Biochemist: The target is ATP synthase subunit delta from Bacteroidota, possibly just one domain of it: MRVNLLAKRYAQALFDLALEMKLEGKVEKDMHLVEHVLQDHREFKKLLKNPVVDDYKKVKLLNAVFGGHVQELTQKFFALIIKKDREMYLEPVCEAYIDIYQKYNNILPLELTTALKADKKSRETIVDKVAKATKMKIELHELVDEDIIGGFVINYEDYEFDASIKRQLKELQNEFSKNLFIKKL

The starting design is a 69-residue minibinder: PPPRTVDELERRYPEPPRDGRERRRTARELRRIARRLRASGAADTIEDRLRLLRFFVEQGVDAYELLAQ

Here is the predicted structure of the unmutated complex.
């Protein structure tokens, strides 16, 4: 889901207040929890977005699910969002908050794809190299995709470094096709 | 005895109410059970709360009211 300008404004306001209260990290954990629930629980999302339900019922719903598991500031923010008729943007707001938090703390999410689960030394080596190159704190997200056969693929921001065996075989296949055309001509 | 867990609750009410009269009776019972489960800590996790929500929706009862109690 793409972050929009309205979602970013609400997320920034929440982050600024959370930062002043020294809760920005705890609220970031809340944003991950809320985002996860909204993505994975369709019935909950439908109940929240129902246009004919009174605001107080939607606030009660959010607090019934999340109460005791999120900061009080987060619960007050739920009430504000619903009062402003912005509950349909709650998921994009969570995404925007997490992005603001990561930029504030100089955190770079790094996606590492391997054919088999990487060992600890390999993970640390990759993380150290990217951290040194970017001057950022690396948050590693691992994926296992047997289709790459071997090697690894790294994705961060707009960059991709593909050192997979699948890529190398594809390049060899392309070179063989080029050489075949040259010889036949 | 009343259900002690979300699993037991789901087993005790395998089918939705057949009509409006049964639905009202079931809703009153589920309100009591949900309150007890929450008070005892048997439904404290996010996942248990979302299971209860889904269960109430499947039973055709007002999930907004039942969870808020």
């Amino acid at each position: 889901m793409r972050v929009n300008l309205l979602a970013k404004r609400y997320a920034q306001a929440l982050f600024d207040l959370a930062l002043e209260m020294k809760l920005e990290g705890k609220v970031e954990k809340d944003m991950h929890l809320v985002e996860h629930v909204l993505q994975d629980h369709r019935e909950f999302k439908k109940l929240l977005k129902n246009p004919v339900v009174d605001d107080y019922k939607k606030v009660k719903l959010l607090n019934a699910v999340f109460g005791g598991h999120v900061q009080e500031l987060t619960q007050k923010f739920f009430a504000l969002i619903i009062k402003k008729d912005r509950e349909m943007y709650l998921e994009p707001v969570c995404e925007a908050y997490i992005d603001i938090y990561q930029k504030y703390n100089n955190i770079l999410p790094l996606e590492l794809t391997t054919a088999l689960k990487a060992d600890k030394k390999s993970r640390e080596t990759i993380v150290d190299k990217v951290a040194k190159a970017t001057k950022m704190k690396i948050e590693l997200h691992e994926l296992v995709d047997e289709d790459i056969i071997g090697g690894f693929v790294i994705n961060y921001e707009d960059y991709e470094f593909d050192a997979s065996i699948k890529r190398q075989l594809k390049e060899l296949q392309n070179e063989f096709s080029k050489n075949l055309f040259i010889k036949k001509l | 005895p009343p259900p002690r867990t979300v699993d037991e609750l789901e087993r005790r009410y395998p089918e939705p109410p057949r009509d409006g009269r049964e639905r009202r009776r079931t809703a009153r019972e589920l309100r009591r059970i949900a309150r007890r489960l929450r008070a005892s800590g048997a439904a404290d996790t996010i996942e248990d709360r979302l299971r209860l929500l889904r269960f109430f929706v499947e039973q055709g009862v007002d999930a907004y009211e039942l969870l808020a109690q």

How does it sit?

Structural biologist: The structures and outcomes here are all computed, so every statement about binding is a prediction, not a measurement. The binder's third helix lays I46, L50 and L53 across a largely hydrophobic patch that includes target L33, V37, F44, L47, L61 and V65. Binder R49 hydrogen-bonds to the backbone of target A64, V65 and G67.

In the binder's loops, the D44 backbone bonds to target H69, and D62 forms a salt bridge with target K57. Binder Y64 nestles among target L47, V53, K57 and L61, hydrogen-bonding to the L47 backbone.

Biochemist: What do the binder substitutions I46→V and L67→F do?

Structural biologist: Predicted affinity is essentially unchanged, so the starting design remains the current lead. Valine keeps target L33 and H69 but loses V65 and F66. Phenylalanine settles against target A64, which leucine only grazes, while binder Y64 loses target L61. The gains and losses may cancel.

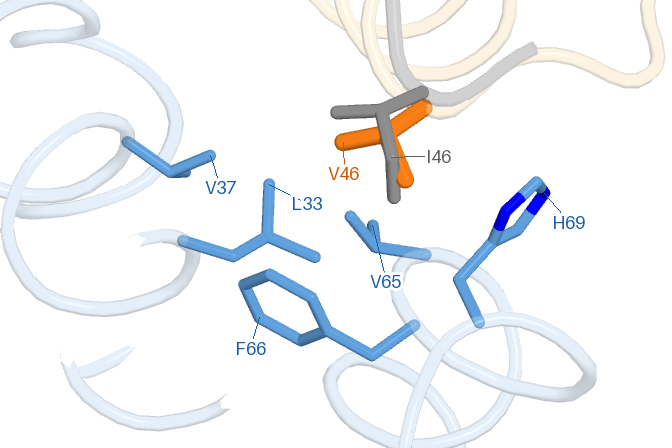
I46→V near target L33, V65, F66 and H69, with the old side chain gray, the new one orange and target residues blue. Here and below, any dashes link polar atoms that lie close in one sampled model; the description keeps to bonds found in a majority of the models.

Biochemist: And L50→W, Y64→W and A68→D?

Structural biologist: Predicted affinity decreases sharply, and the candidate has no reliable placement. In the lead, binder L50 fits among target V37, H41, F44 and V65, and binder A68 touches target K60. Tryptophan may be too bulky at 50 or 64, but the effects can't be separated.

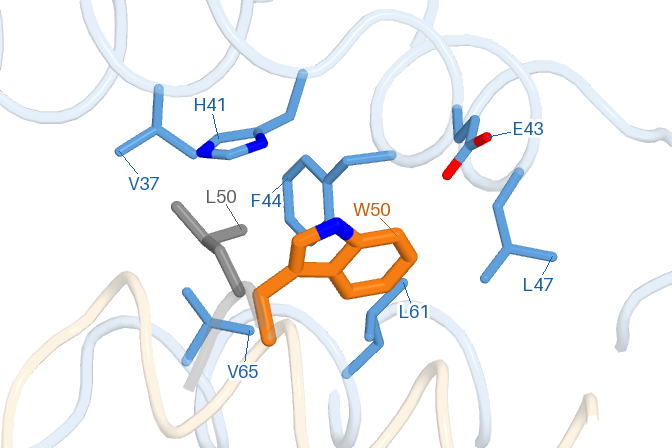
L50→W among target V37, H41, F44 and V65.

Biochemist: What about E47→L with R49→Y?

Structural biologist: There is a large decrease in predicted affinity, with no trustworthy pose. Binder E47 only brushes target H41, whereas arginine donates hydrogen bonds to the target backbone that tyrosine probably can't reproduce.

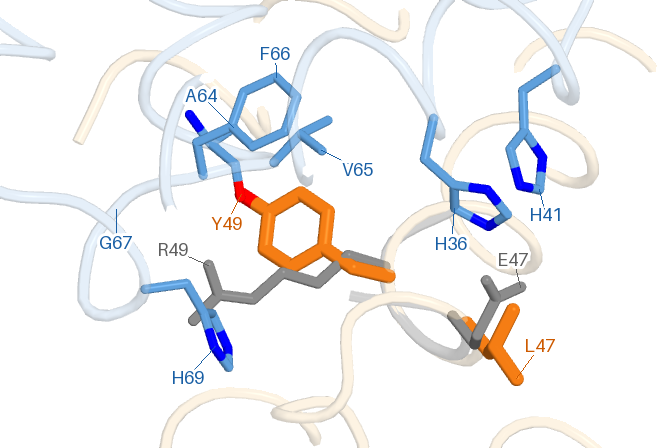
R49→Y and E47→L laid onto the earlier pose, near target H41, A64, V65 and G67.

Biochemist: Suppose S40→G accompanies L67→F?

Structural biologist: Predicted affinity increases, making this the current lead. The larger aromatic side chain rests on target L61 and A64, which leucine hardly reaches. Binder position 40, in the second helix, has no stable contact either way. Better hydrophobic coverage is plausible, though glycine may contribute.

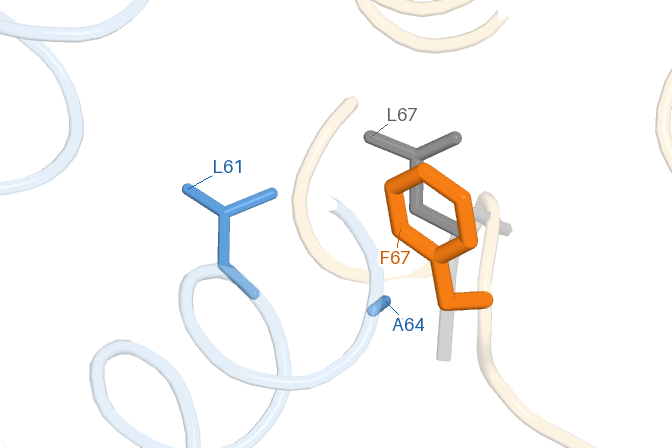
L67→F beside target L61 and A64.

Biochemist: How do I46→W, L53→V and V57→T fare?

Structural biologist: Predicted affinity decreases. Tryptophan gains target H36, V37 and a backbone hydrogen bond with H69, but gives up V65 and F66. Valine loses leucine's close fit against target F44, L47 and L61, and threonine only skims target L47. The lost packing may outweigh the gains, which include a salt bridge from binder E65 to target K57.

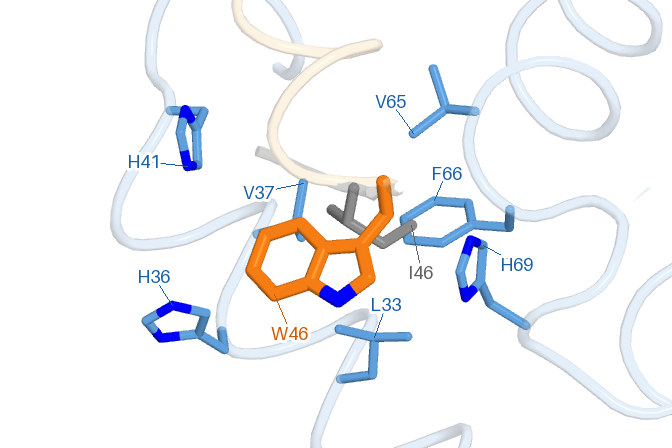
I46→W near target L33, H36, V37 and H69.

Biochemist: And R49→Y, Y64→I and A68→H?

Structural biologist: Together they greatly decrease predicted affinity, leaving the pose uncertain. Binder A68 has no steady contact in this lead, so the likelier cause is losing the side chains at 49 and 64 that bond to the target backbone.

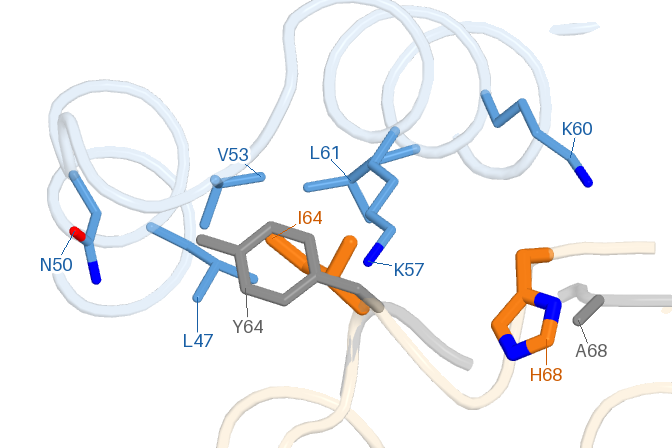
Y64→I and A68→H near target L47, V53, K57, K60 and L61.

Biochemist: What happens with Y64→F and F67→N?

Structural biologist: Predicted affinity decreases steeply, and no dependable complex emerges. Phenylalanine lacks the hydroxyl that presumably bonds to the backbone of target L47, while polar asparagine seems poorly suited to target L61 and A64. Either could be responsible.

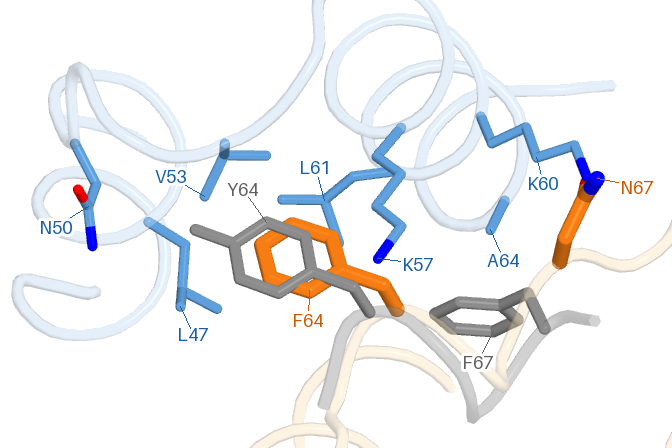
Y64→F and F67→N near target L47, K57, L61 and A64.

Biochemist: What about A43→L alone?

Structural biologist: It increases predicted affinity and joins the current lead. Neither side chain at this loop position touches the target consistently, so the contacts don't explain the gain.

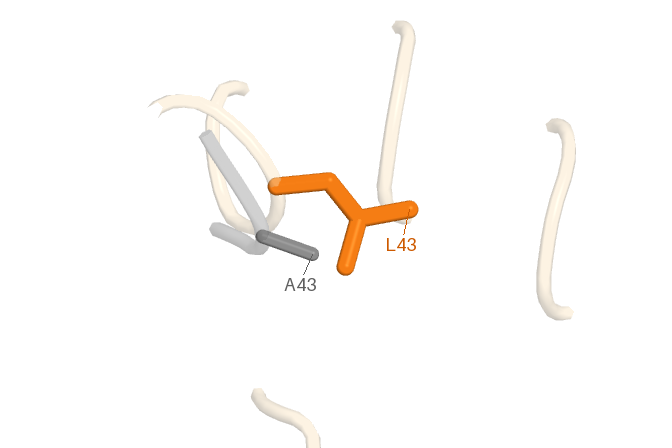
A43→L, with no target residue close enough to draw.

Biochemist: And A63→R?

Structural biologist: The decrease in predicted affinity is large. Both side chains at this loop position lie against target L47, so no lost contact accounts for it. A long, charged residue may be costly beside that hydrophobic surface.

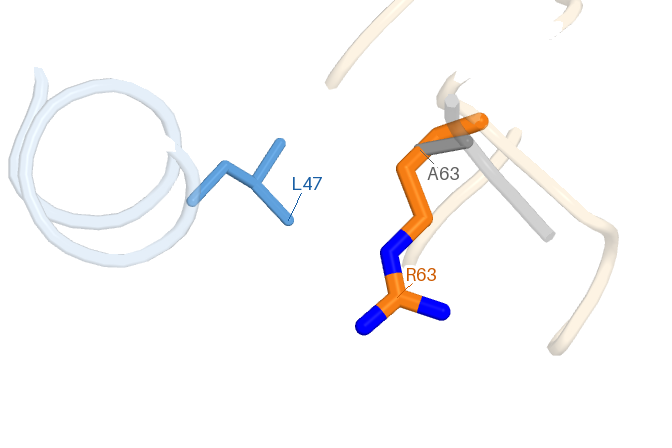
A63→R beside target L47.

Biochemist: How does a candidate with D44→L, L53→V and Y64→H do?

Structural biologist: Its predicted affinity decreases greatly, and its placement is unresolved. Histidine may not reach the backbone of target L47 as tyrosine does, and valine offers target F44 less surface. Replacing binder D44 could also disturb the loop by target H69.

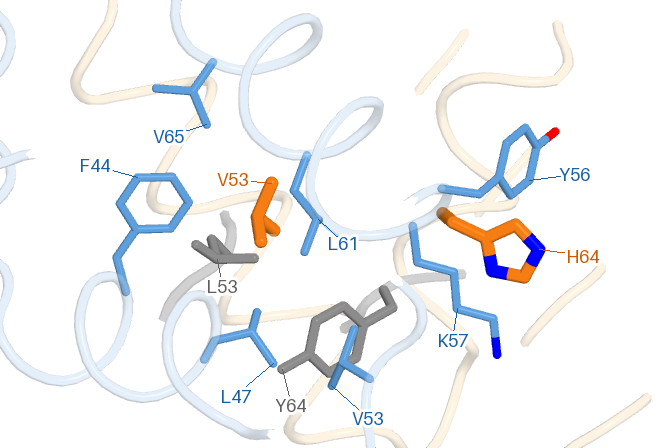
Y64→H and L53→V near target F44, L47, K57 and L61.

Biochemist: What of I46→S, L53→F and E65→Q?

Structural biologist: Predicted affinity decreases sharply, without a credible pose. Serine removes hydrophobic bulk facing target L33, V65 and F66, and phenylalanine may crowd target F44. Neutral glutamine can't keep the lead's salt bridge to target K57.

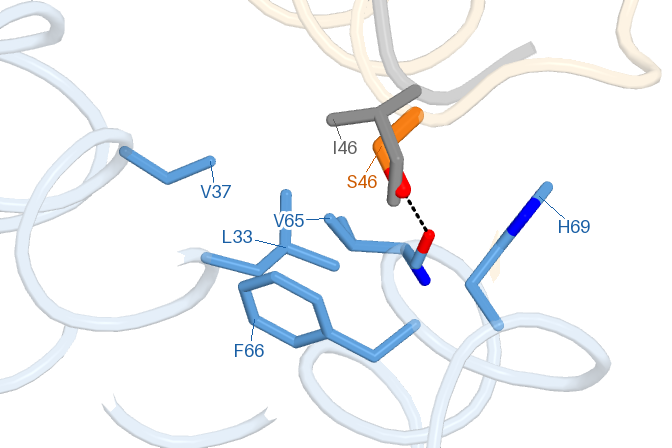
I46→S near target L33, V65, F66 and H69.

Biochemist: And R11→A, R12→A and E65→N?

Structural biologist: Predicted affinity increases, and all three carry forward. Positions 11 and 12, in the binder's first helix, have no lasting target contact before or after. Asparagine trades the bridge to target K57 for a faint touch on K60, while binder L66 gains target A64. That bridge appears dispensable here, but the source of the gain is unclear.

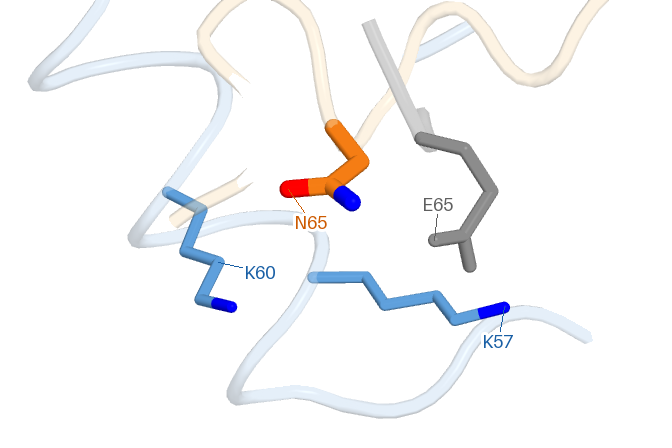
E65→N near target K57 and K60.

Biochemist: What comes of D19→S, I46→V and L53→V?

Structural biologist: An increase in predicted affinity makes this the current lead. Packing actually shrinks: binder V46 retains only target H69, and binder V53 only target L61. Binder R49, L66 and F67 lose their hold on target A64, and loop position 19 stays out of steady contact. Binder D62 regains its salt bridge to target K57, which may help, but the contacts explain this result poorly.

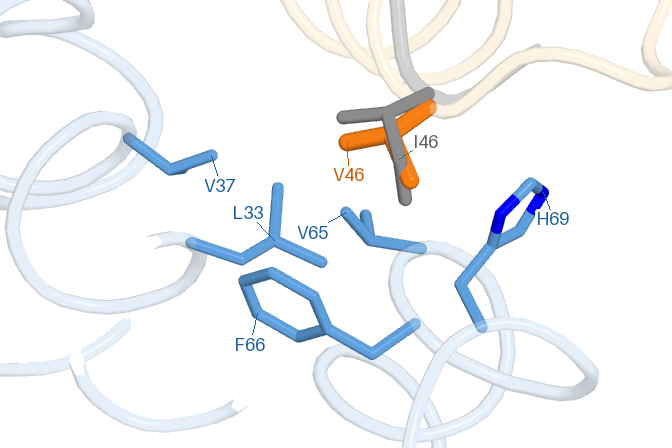
I46→V near target L33, V37, V65, F66 and H69.

Biochemist: What does D44→I do by itself?

Structural biologist: It greatly decreases predicted affinity. The backbone bond to target H69 survives and binder F67 recovers target A64, so the contacts offer no explanation. Aspartate may stabilize the turn into the binder's third helix in a way that hydrophobic residues can't.

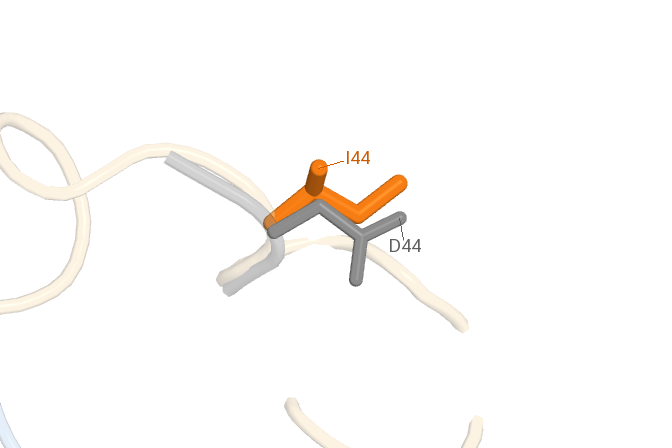
D44→I, with no target residue close enough to draw.

Biochemist: And E47→L, L50→K and A63→G?

Structural biologist: Predicted affinity decreases steeply, with no settled pose. Leucine can't keep the hydrogen bond that binder E47 now makes to target H41. Lysine would bring charge toward target V37, F44 and V65, and glycine removes the methyl group touching target L47. Each could hurt.

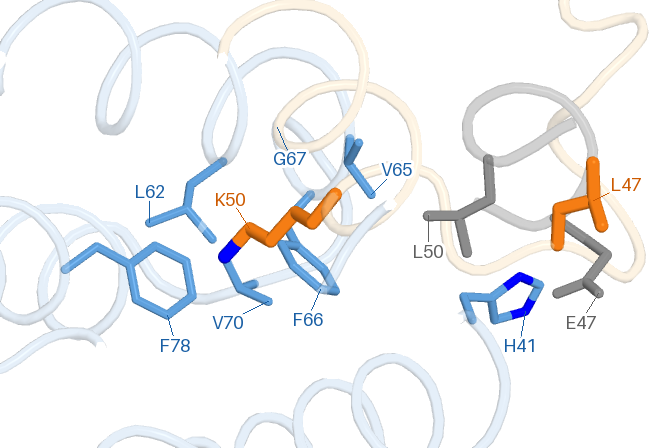
L50→K and E47→L laid onto the earlier pose, near target H41, V65 and F66.

Biochemist: How about R49→V, R54→L and L66→M?

Structural biologist: They bring a large decrease in predicted affinity, and the binder can't be placed reliably. Binder R54 and L66 only graze target E43 and A64, respectively. Suspicion therefore falls on losing R49's bonds to the backbone of target V65 and G67.

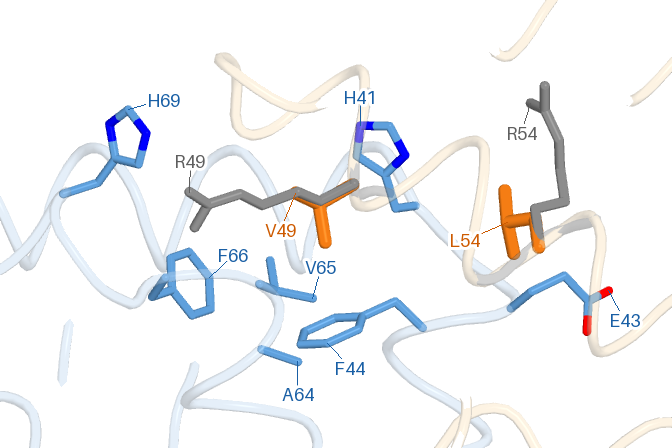
R49→V and R54→L laid onto the earlier pose, near target E43, A64 and V65.

Biochemist: How does the candidate with T45→H, V46→N and D62→E fare?

Structural biologist: Predicted affinity decreases sharply, with no reliable pose. In the lead, binder T45 skims target H69 and binder V46 rests against it. Bulkier histidine or polar asparagine may upset that fit, while the longer glutamate could misalign the bridge to target K57.

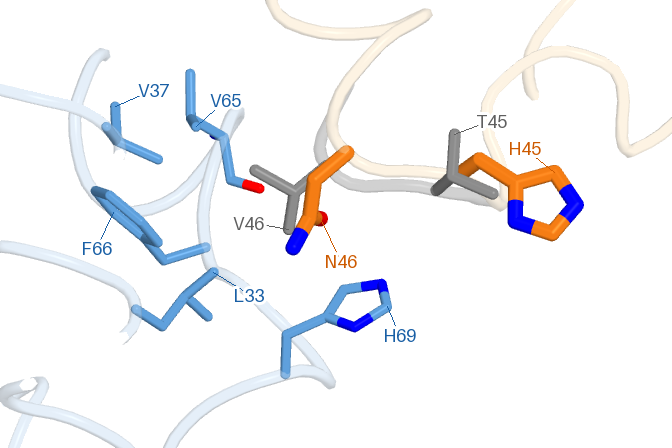
V46→N and T45→H laid onto the earlier pose, near target L33, F66 and H69.

Biochemist: And R54→L with V57→M?

Structural biologist: Predicted affinity decreases greatly, and the pose is indeterminate. In the lead, binder V57 rests on target L47, where the longer methionine may not fit. Binder R54 may also matter more than its light contact suggests, perhaps through attraction to target E43.

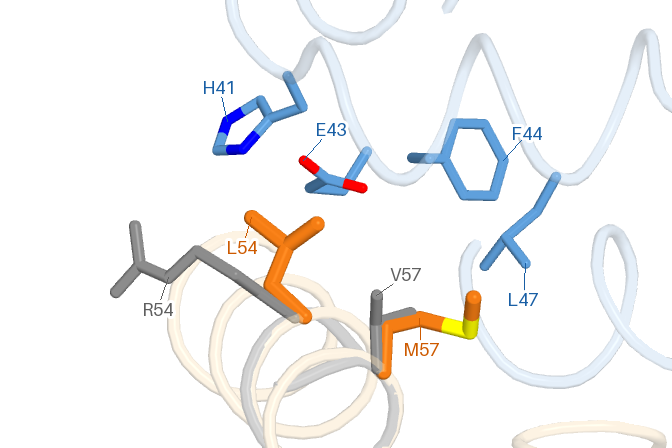
R54→L and V57→M laid onto the earlier pose, near target E43, F44 and L47.

Biochemist: Which design comes out best?

Structural biologist: The best carries R11→A, R12→A, D19→S, S40→G, A43→L, I46→V, L53→V, E65→N and L67→F, with a confidently modelled interface and far higher predicted affinity than the start: PPPRTVDELEAAYPEPPRSGRERRRTARELRRIARRLRAGGALDTVEDRLRLVRFFVEQGVDAYNLFAQ

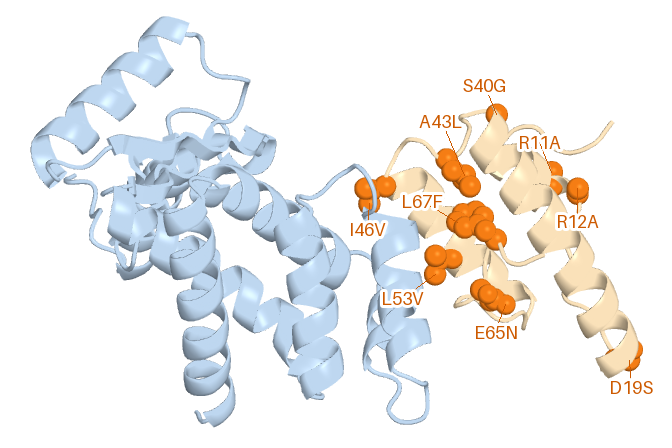
The final complex, with the target pale blue, the binder pale orange and side chains that differ from the start as orange spheres.

Biochemist: What does this target want from a binder?

Structural biologist: The predictions favor a hydrophobic center flanked by hydrogen bonds to the target backbone. Binder L50 covers target V37, F44 and V65, binder R49 bonds to target V65 and G67, and binder Y64 both packs and bonds at target L47. Every candidate replacing any of these is predicted to fare far worse, though always with other substitutions.

Compact nonpolar side chains suit binder positions 46, 53, 57 and 63, while binder E47, D62 and N65 supply polar partners for target H41, K57 and K60, respectively. The predictions most clearly disfavor isoleucine for binder D44 and arginine for binder A63. Less certainly, they also argue against charge or great bulk at binder position 50 and small polar residues at 46.